# Editing a Nanobody Against a DUF968 Protein

The target is a DUF968 domain-containing protein. Its site combines a histidine-bearing strand with neighbouring helices and loops.

Target sequence: MKAKAVSKHMQRVAALPCCLCGAMPVELHHIREGQGASQRAGDMLVIPLCPACHRGPKGVHGDKTMLRIRKASEMDLLNETLTKVFA

Starting nanobody: QVQLVESGGGLVQAGGSLRLSCAASGRTDNILEMGWFRQAPGKEREFVAAIDLVEDRTYYADSVKGRFTISRDNAKNTVYLQMNSLKPEDTAVYYCAASDEMYTGDFRPSDFDYWGQGTQVTVSS

Structure prediction before any mutation:
């Protein structure tokens, strides 16, 4: 399973609002930007997304319209998330 | 790269109990959710129960609430499904599933990345 520090990080991210729309509750999405097919970023590289922004038709698992509206990459959202976790 | 192996299925009389186990091996570090689905003959695979590996929140299909309990053992990468008060309509192949994502409800088979081979549960009247 996960190291203690990784588990605490996941819990801190899960307590944040959706990084695209601000809604609660959130799901956790492992960053896929810059990864090969079938690969995931390391354990710590997660962002909080409500179900609609995560796996809805316009979400990151869908056609990614919500990312385009924000003019943000997954890496931009990761940077925002880490700033909030370590603020 | 993740393997899931179910065990604990079998034949039981209505009103009885079974405990299913699912052991995960391989690259398990990124798994954030594990759960159980079931498929009866001629039906689609349906959600039974899930547990997130972040806060240990548990989720149940309405048809099993109060009768089934999902739990896990962190040290063994193992998830359990305790099935009590079994009914003939619980008869199905039970599949363990896992995901690299954490979800909070509306669990669909497409949300899960890894699947076990399934274990048969048969409940006789």
């Amino acid at each position: 399973m996960k190291a203690k520090a990784v588990s605490k990080h996941m819990q801190r991210v899960a307590a944040l609002p959706c990084c695209l729309c601000g809604a609660m509750p959130v799901e956790l999405h492992h960053i896929r930007e810059g990864q090969g097919a079938s690969q995931r970023a390391g354990d710590m590289l997660v962002i909080p997304l409500c179900p609609a922004c995560h796996r809805g038709p316009k979400g990151v698992h869908g056609d990614k319209t919500m990312l385009r509206i924000r003019k943000a990459s997954e890496m931009d959202l990761l940077n925002e998330t880490l700033t909030k976790v370590f603020a | 790269q993740v393997q899931l192996v179910e065990s604990g299925g079998g034949l039981v009389q209505a009103g009885g109990s079974l405990r299913l186990s699912c052991a995960a091996s391989g690259r398990t570090d990124n798994i954030l959710e594990m759960g159980w689905f079931r498929q009866a003959p001629g039906k689609e695979r349906e959600f039974v129960a899930a547990i997130d590996l972040v806060e240990d929140r548990t989720y149940y299909a309405d048809s099993v609430k109060g009768r089934f309990t999902i739990s896990r053992d962190n040290a063994k990468n193992t998830v359990y499904l305790q099935m009590n008060s079994l009914k003939p309509e619980d008869t199905a192949v039970y599949y363990c599933a896992a995901s690299d994502e954490m979800y909070t409800g509306d669990f669909r088979p497409s949300d899960f990345d890894y699947w076990g081979q399934g274990t048969q549960v048969t409940v006789s009247s």

All structures and outcomes here are computed rather than measured. Numbering runs sequentially along each chain and follows no antibody scheme. Each round edits the working design, meaning the best nanobody so far, within its binding loops, CDR1 to CDR3.

## CDR1 and the neighbouring loops

Problem 1. Predict the consequence of Asn30Leu and Tyr103Arg for target engagement.

Solution. Probably much weaker engagement. Originally, binder Asn30 touches target His30 and hydrogen-bonds to the target's Ala41 backbone, while binder Tyr103 rests against target Glu27, His54 and Arg55. The variant cannot be placed reliably, and neither edit can be blamed alone.

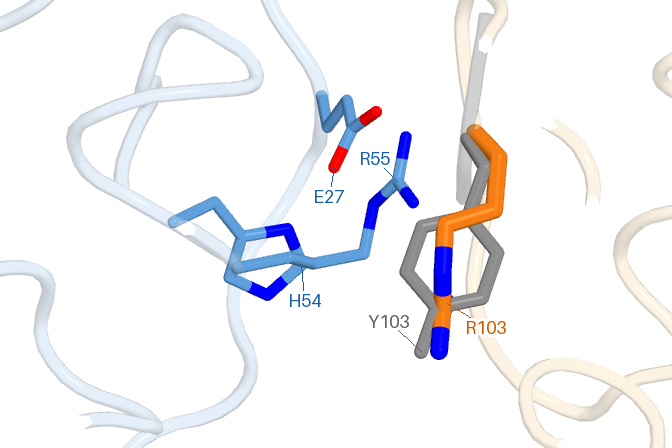
Tyr103Arg beside target Glu27, His54 and Arg55, with the old side chain gray, the new orange and target residues blue. These views use one predicted model apiece and draw its polar contacts as dashes; the description keeps to bonds found in a majority of the models.

Problem 2. What is the expected binding outcome of Asp29Lys, Asn30Ser, Tyr103Thr and Thr104Leu?

Solution. Probably greatly diminished binding. These edits alter residues that meet target Lys2 and His30 from CDR1, and target Glu27, His54 and Arg55 from CDR3. No dependable complex emerges to show which matters.

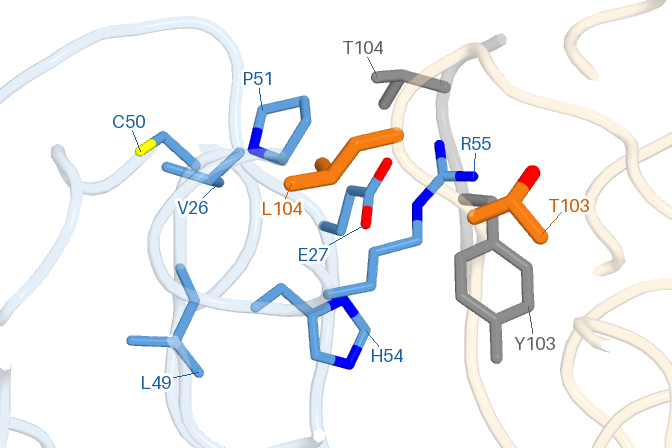
Thr104Leu and Tyr103Thr overlaid on the earlier complex, near target Glu27, Pro51 and His54.

Problem 3. Assume Asn30Ser and Glu55Arg are introduced. Is binding predicted to drop?

Solution. No, it's predicted to rise, and both edits are kept. In CDR2, glutamate only grazes target Gln11, whereas arginine settles against target Ala14. The serine gives up the hydrogen bond to target Ala41, and some contacts elsewhere disappear. The new packing may outweigh those losses, but neither edit is tested alone.

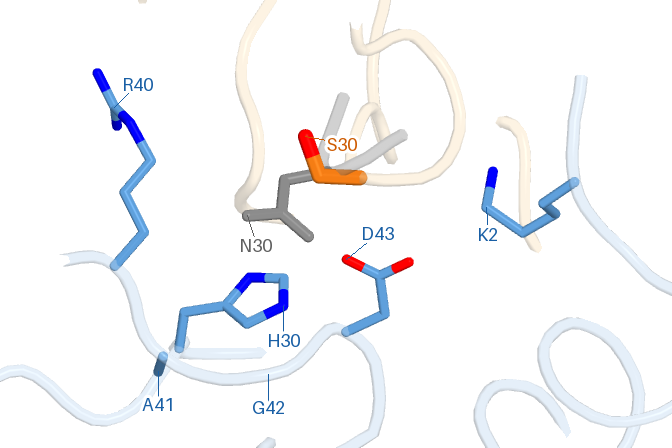
Asn30Ser near target His30, Ala41 and Asp43.

Problem 4. Predict the consequence of Asp29His for target engagement.

Solution. Probably no change, so aspartate stays. Histidine lies against target Asp43 and removes a close pairing of negative charges, which suggests that this repulsion costs little.

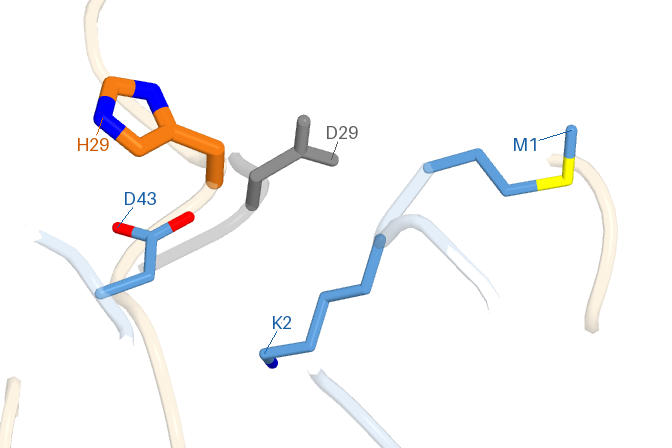
Asp29His near target Lys2 and Asp43.

Problem 5. What is the expected binding outcome of Arg27Leu?

Solution. Probably unchanged binding, and the edit is dropped. Binder Arg27 sits near the similarly charged target Arg40, while leucine finds no lasting partner. Binder Asp29 regains a backbone hydrogen bond to target Lys2, without evident benefit.

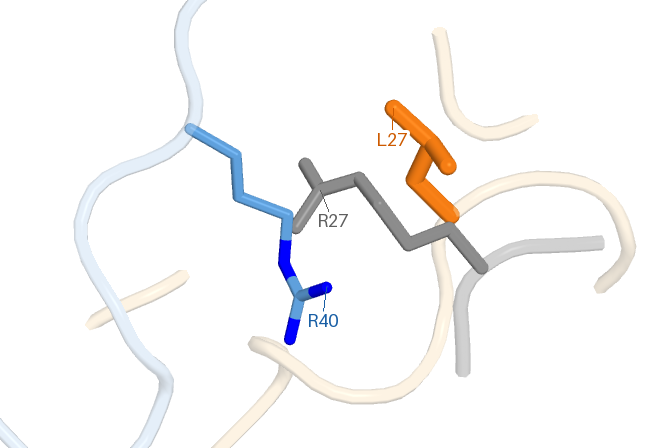
Arg27Leu near target Arg40.

## CDR3 at the target's histidines

Problem 6. Assume Glu101Thr is introduced. Is binding predicted to drop?

Solution. Yes, it's predicted to drop sharply. Binder Glu101 hydrogen-bonds to target His29, His54, His61 and the His30 backbone, and forms a salt bridge with target Arg32. Threonine yields no reliable complex, plausibly because a short, neutral side chain cannot serve this network.

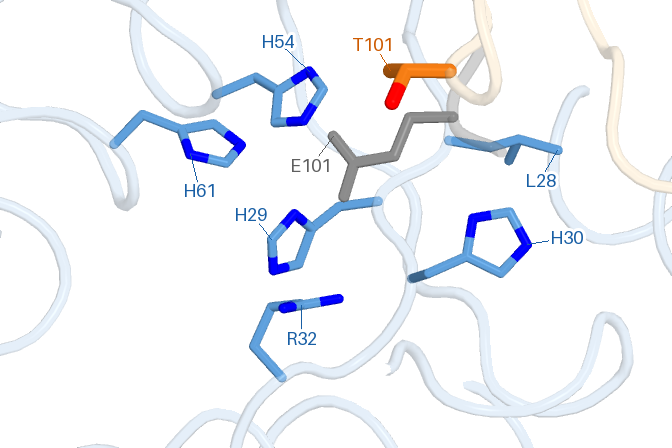
Glu101Thr among target His29, Arg32, His54 and His61.

Problem 7. Predict the consequence of Glu101Asp for target engagement.

Solution. Probably stronger engagement, and Asp101 joins the working design. Aspartate preserves glutamate's hydrogen bonds and salt bridge while adding contact with target Leu28. Being one methylene shorter, it may fit the same charge into the site more snugly.

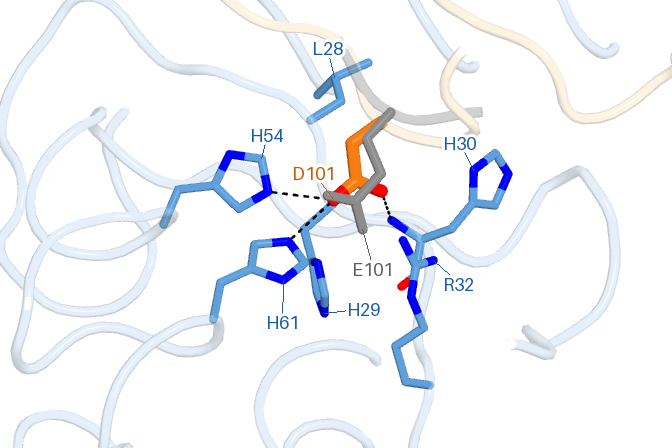
Glu101Asp among target Leu28, His29, Arg32 and His54.

Problem 8. What is the expected binding outcome of Asp101Asn?

Solution. Probably diminished binding. Asparagine still touches target His54 and bonds to the target's His30 backbone, but the salt bridge and the bonds to histidine side chains vanish. Since the two residues are almost equal in size, the charged carboxylate appears to be what counts.

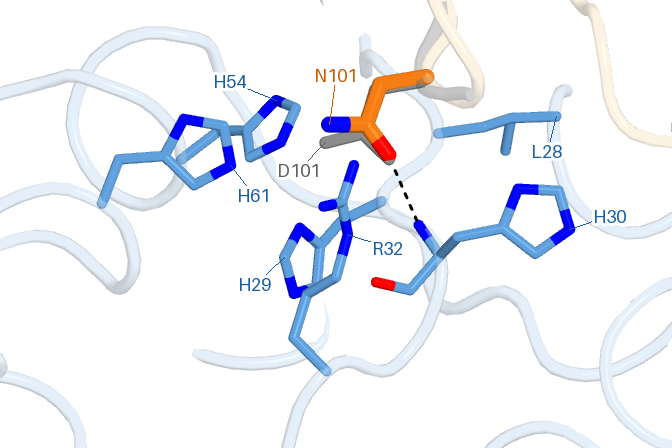
Asp101Asn among target His29, Arg32, His54 and His61.

## CDR2, CDR3 and the surrounding surface

Problem 9. Assume Arg55Met is introduced. Is binding predicted to drop?

Solution. No, it's predicted to stay level, and arginine remains. The binder's arginine touches target Ala14 and hydrogen-bonds to its backbone, whereas methionine leans on target Gln11. One contact with this helix seems able to replace another.

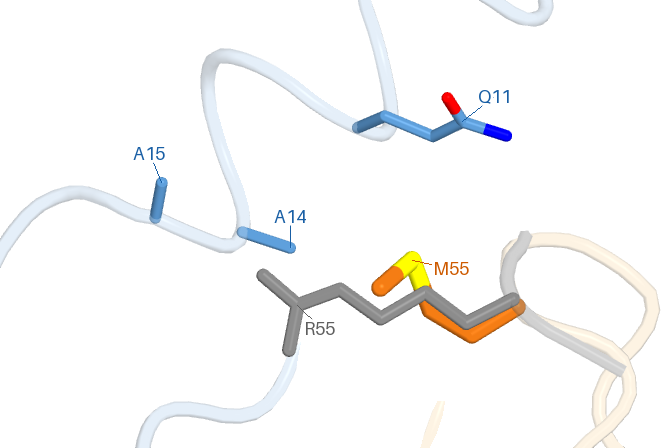
Arg55Met beside target Gln11 and Ala14.

Problem 10. Predict the consequence of Leu53Phe, Arg55Phe, Thr104Ile and Asp111Phe for target engagement.

Solution. Probably stronger engagement, and all four are carried forward. Binder Phe55 trades the hydrogen bond to target Ala14 for packing across both Gln11 and Ala14. Binder Ile104 loses threonine's side-chain bond to target Glu27, keeps the backbone one, and reaches target Pro25 and Pro51.

Binder Phe111 lies against target Arg55, whose salt bridge passes from binder position 111 to binder Asp106. Binder position 53 makes no stable contact before or after. Broader nonpolar packing is a plausible explanation, although no single edit can take the credit.

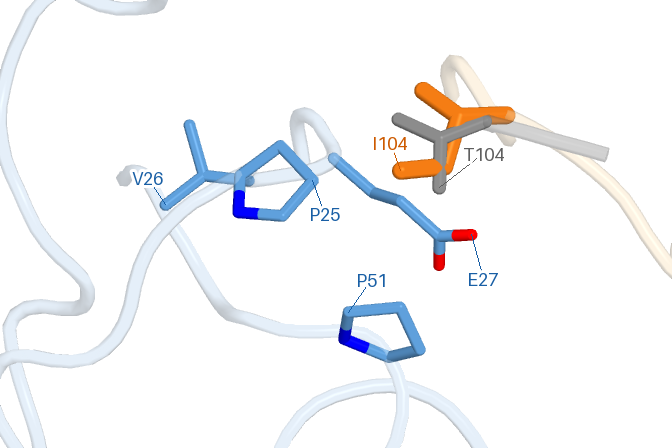
Thr104Ile beside target Pro25, Glu27 and Pro51.

Problem 11. What is the expected binding outcome of Asp29Ala and Asp100Met?

Solution. Probably unchanged binding, so neither is kept. Alanine sheds both the backbone bond to target Lys2 and the repulsion from target Asp43. Methionine retains the backbone bond to target His30 and replaces the salt bridge to target Arg32 with packing against both residues. Gains and losses may cancel.

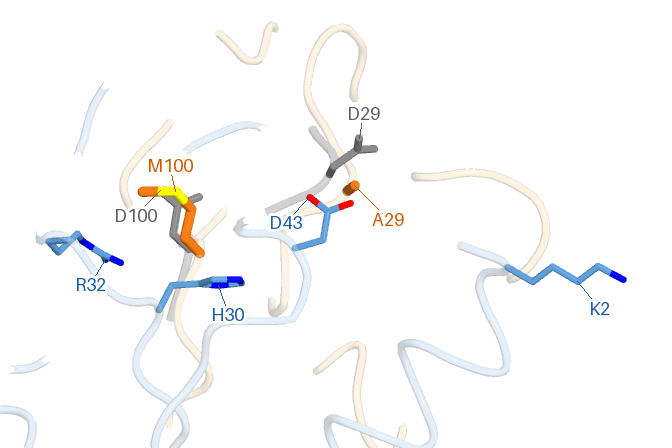
Asp100Met and Asp29Ala near target Lys2, His30, Arg32 and Asp43.

Problem 12. Assume Ile104Pro is introduced. Is binding predicted to drop?

Solution. Yes, it's predicted to drop steeply. Proline still touches target Glu27 but loses the backbone bond to it, along with isoleucine's contacts with target Pro25 and Pro51. Binder Met102 and Gly105 also lose contacts. Proline's rigid ring and missing amide hydrogen likely disturb this stretch of CDR3.

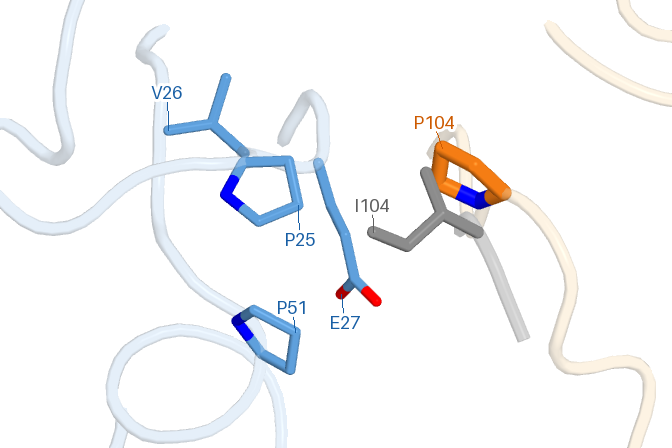
Ile104Pro beside target Pro25, Glu27 and Pro51.

Problem 13. Predict the consequence of Asp101Glu, Met102Asn, Tyr103Asn and Asp106Tyr for target engagement.

Solution. Probably far weaker engagement, with no trustworthy arrangement of the chains. In the working design, binder Met102 and Tyr103 together cover target Glu27, Leu28, His54 and Arg55. Small polar replacements may forfeit that packing, but the edits also lengthen the carboxylate side chain at the histidines and remove a salt-bridge partner of target Arg55.

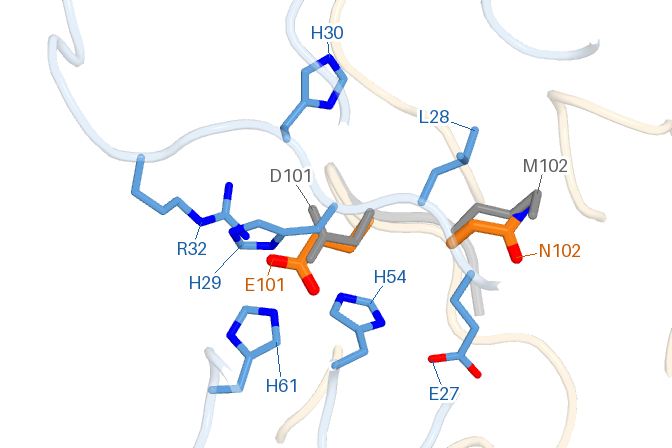
Asp101Glu and Met102Asn overlaid on the earlier complex, near target Glu27, Leu28 and His29.

Problem 14. What is the expected binding outcome of Phe55His, Tyr103Asp, Gly105Asp and Phe111Trp?

Solution. Probably severely diminished binding. Beforehand, binder Phe55 meets target Gln11 and Ala14, and the other three residues all meet target Arg55. The variant's placement is uncertain, so repulsion between binder Asp103 and target Glu27 is only one possible cause.

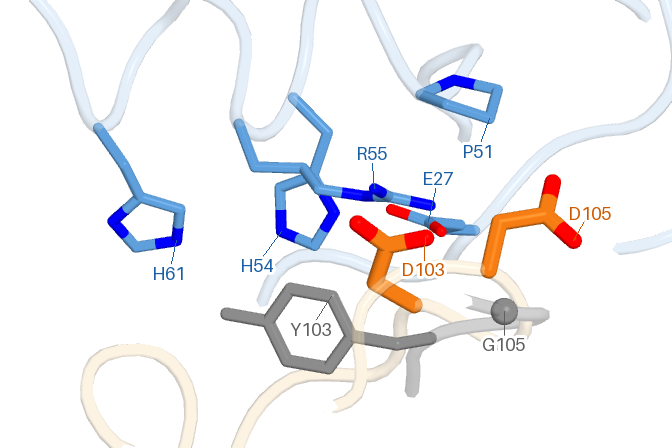
Tyr103Asp and Gly105Asp overlaid on the earlier complex, near target Glu27, His54 and Arg55.

## Contacts along CDR1 and CDR3

Problem 15. Assume Ser30His and Phe111Tyr are introduced. Is binding predicted to drop?

Solution. No, it's predicted to stay level, and the working design stands. Where serine only brushes the surface, histidine contacts target His30, Arg40 and Ala41 and adds hydrogen bonds. Tyrosine keeps the ring against target Arg55 and also bonds to it. These extra contacts do not explain the flat result.

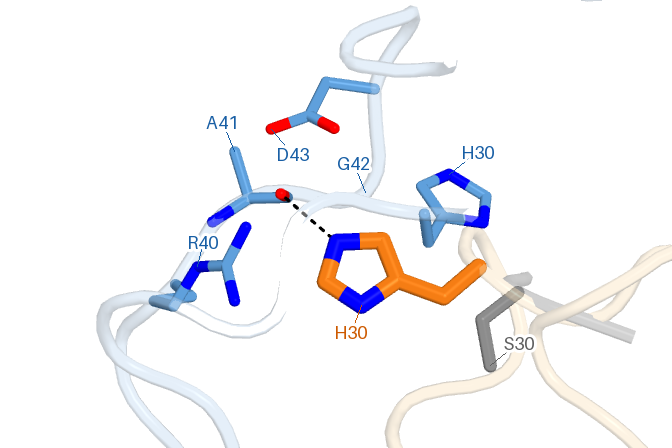
Ser30His near target His30, Arg40 and Ala41.

Problem 16. Predict the consequence of Asp100Phe, Asp101Trp, Ile104Leu and Asp106His for target engagement.

Solution. Probably much weaker engagement, and no convincing complex forms. The edits remove the carboxylates paired with target Arg32 and Arg55 and reshape the side chain beside the target's prolines. Bulky tryptophan among the target's histidines is a likely culprit, though it is not tested alone.

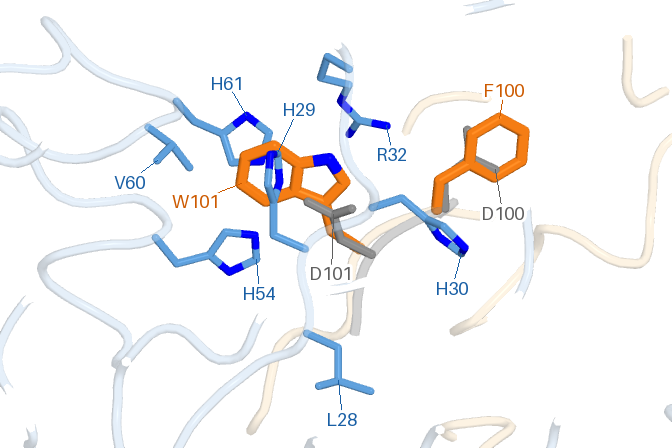
Asp101Trp and Asp100Phe overlaid on the earlier complex, near target His29, His30 and Arg32.

Problem 17. What is the expected binding outcome of Arg27His and Asp106Trp?

Solution. Probably diminished binding. Binder position 27 loses only a glancing contact with target Gln39. Tryptophan exchanges the salt bridge to target Arg55 for packing and a backbone bond, and binder Asp100 loses its bridge to target Arg32. Reduced charge pairing may be responsible.

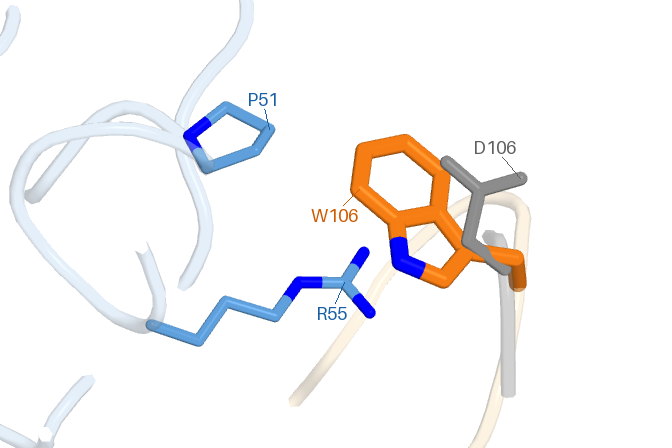
Asp106Trp near target Pro51 and Arg55.

Problem 18. Assume Ile104Trp is introduced. Is binding predicted to drop?

Solution. Yes, it's predicted to drop. Tryptophan holds on to target Pro25 and Glu27 and adds a bond to the target's Val26 backbone, but misses target Pro51. Binder Met102 loses contact with target Glu27, and binder Asp106 loses its salt bridge. The large ring may displace its neighbours.

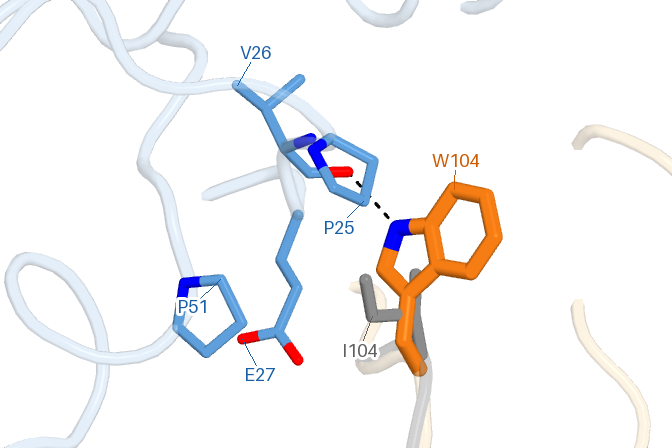
Ile104Trp beside target Pro25, Val26, Glu27 and Pro51.

Problem 19. Predict the consequence of Ser30Asn and Asp101Glu for target engagement.

Solution. Probably weaker engagement. Asparagine gains contact with target Arg40 and bonds to the backbone of target Ala41 and Asp43. Glutamate keeps the polar network but no longer touches target Leu28. This agrees with the preference for aspartate in round 7, although both edits may contribute.

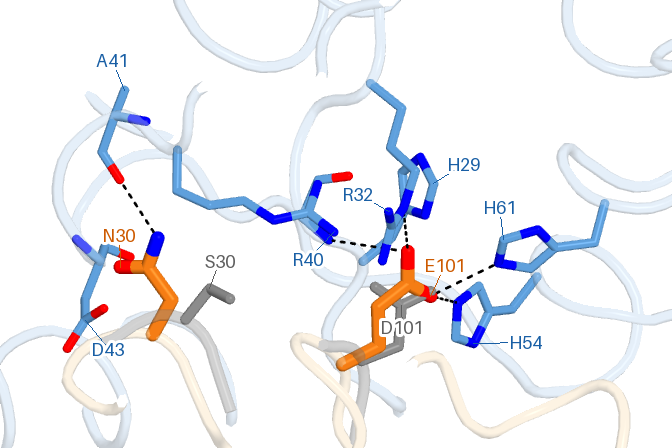
Asp101Glu and Ser30Asn near target His29, Arg32, Arg40 and Ala41.

## The whole interface

The best design comes from round 10 and is predicted to bind far better than the start, with a confidently modelled interface. Relative to the start, it carries Asn30Ser, Leu53Phe, Glu55Phe, Glu101Asp, Thr104Ile and Asp111Phe.

Final nanobody: QVQLVESGGGLVQAGGSLRLSCAASGRTDSILEMGWFRQAPGKEREFVAAIDFVFDRTYYADSVKGRFTISRDNAKNTVYLQMNSLKPEDTAVYYCAASDDMYIGDFRPSFFDYWGQGTQVTVSS

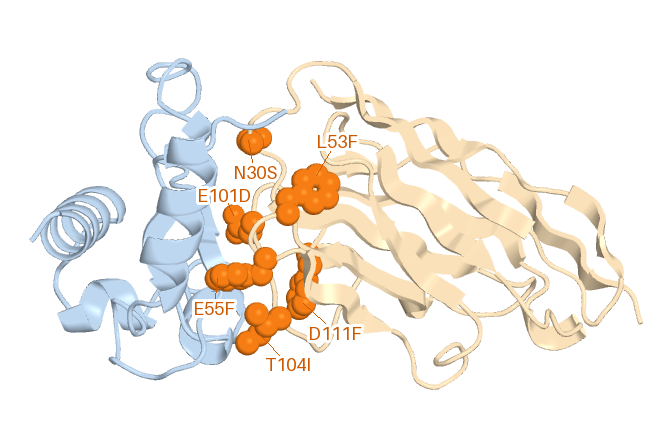
The final complex, with the target pale blue, the binder pale orange and changed side chains as orange spheres.

The predictions favor an interface carried by CDR3. Binder position 101 needs a carboxylate, preferably aspartate, facing the target's histidines and Arg32. Beside it, binder Met102 pairs with the target strand, Tyr103 supplies aromatic packing, and Ile104 combines a backbone hydrogen bond with a medium-sized nonpolar side chain. Binder Asp106 and Phe111 offer charge and packing to target Arg55, while binder Leu32, Val54 and Phe55 cover the helix bearing target Met10, Gln11 and Ala14.

Binder positions 27, 29, 30, 55 and 100 tolerate some variety. The predictions disfavor neutral residues at binder position 101 and proline or tryptophan at 104. Replacing binder Tyr103 or Asp106 also looks risky, although that evidence comes only from combined edits.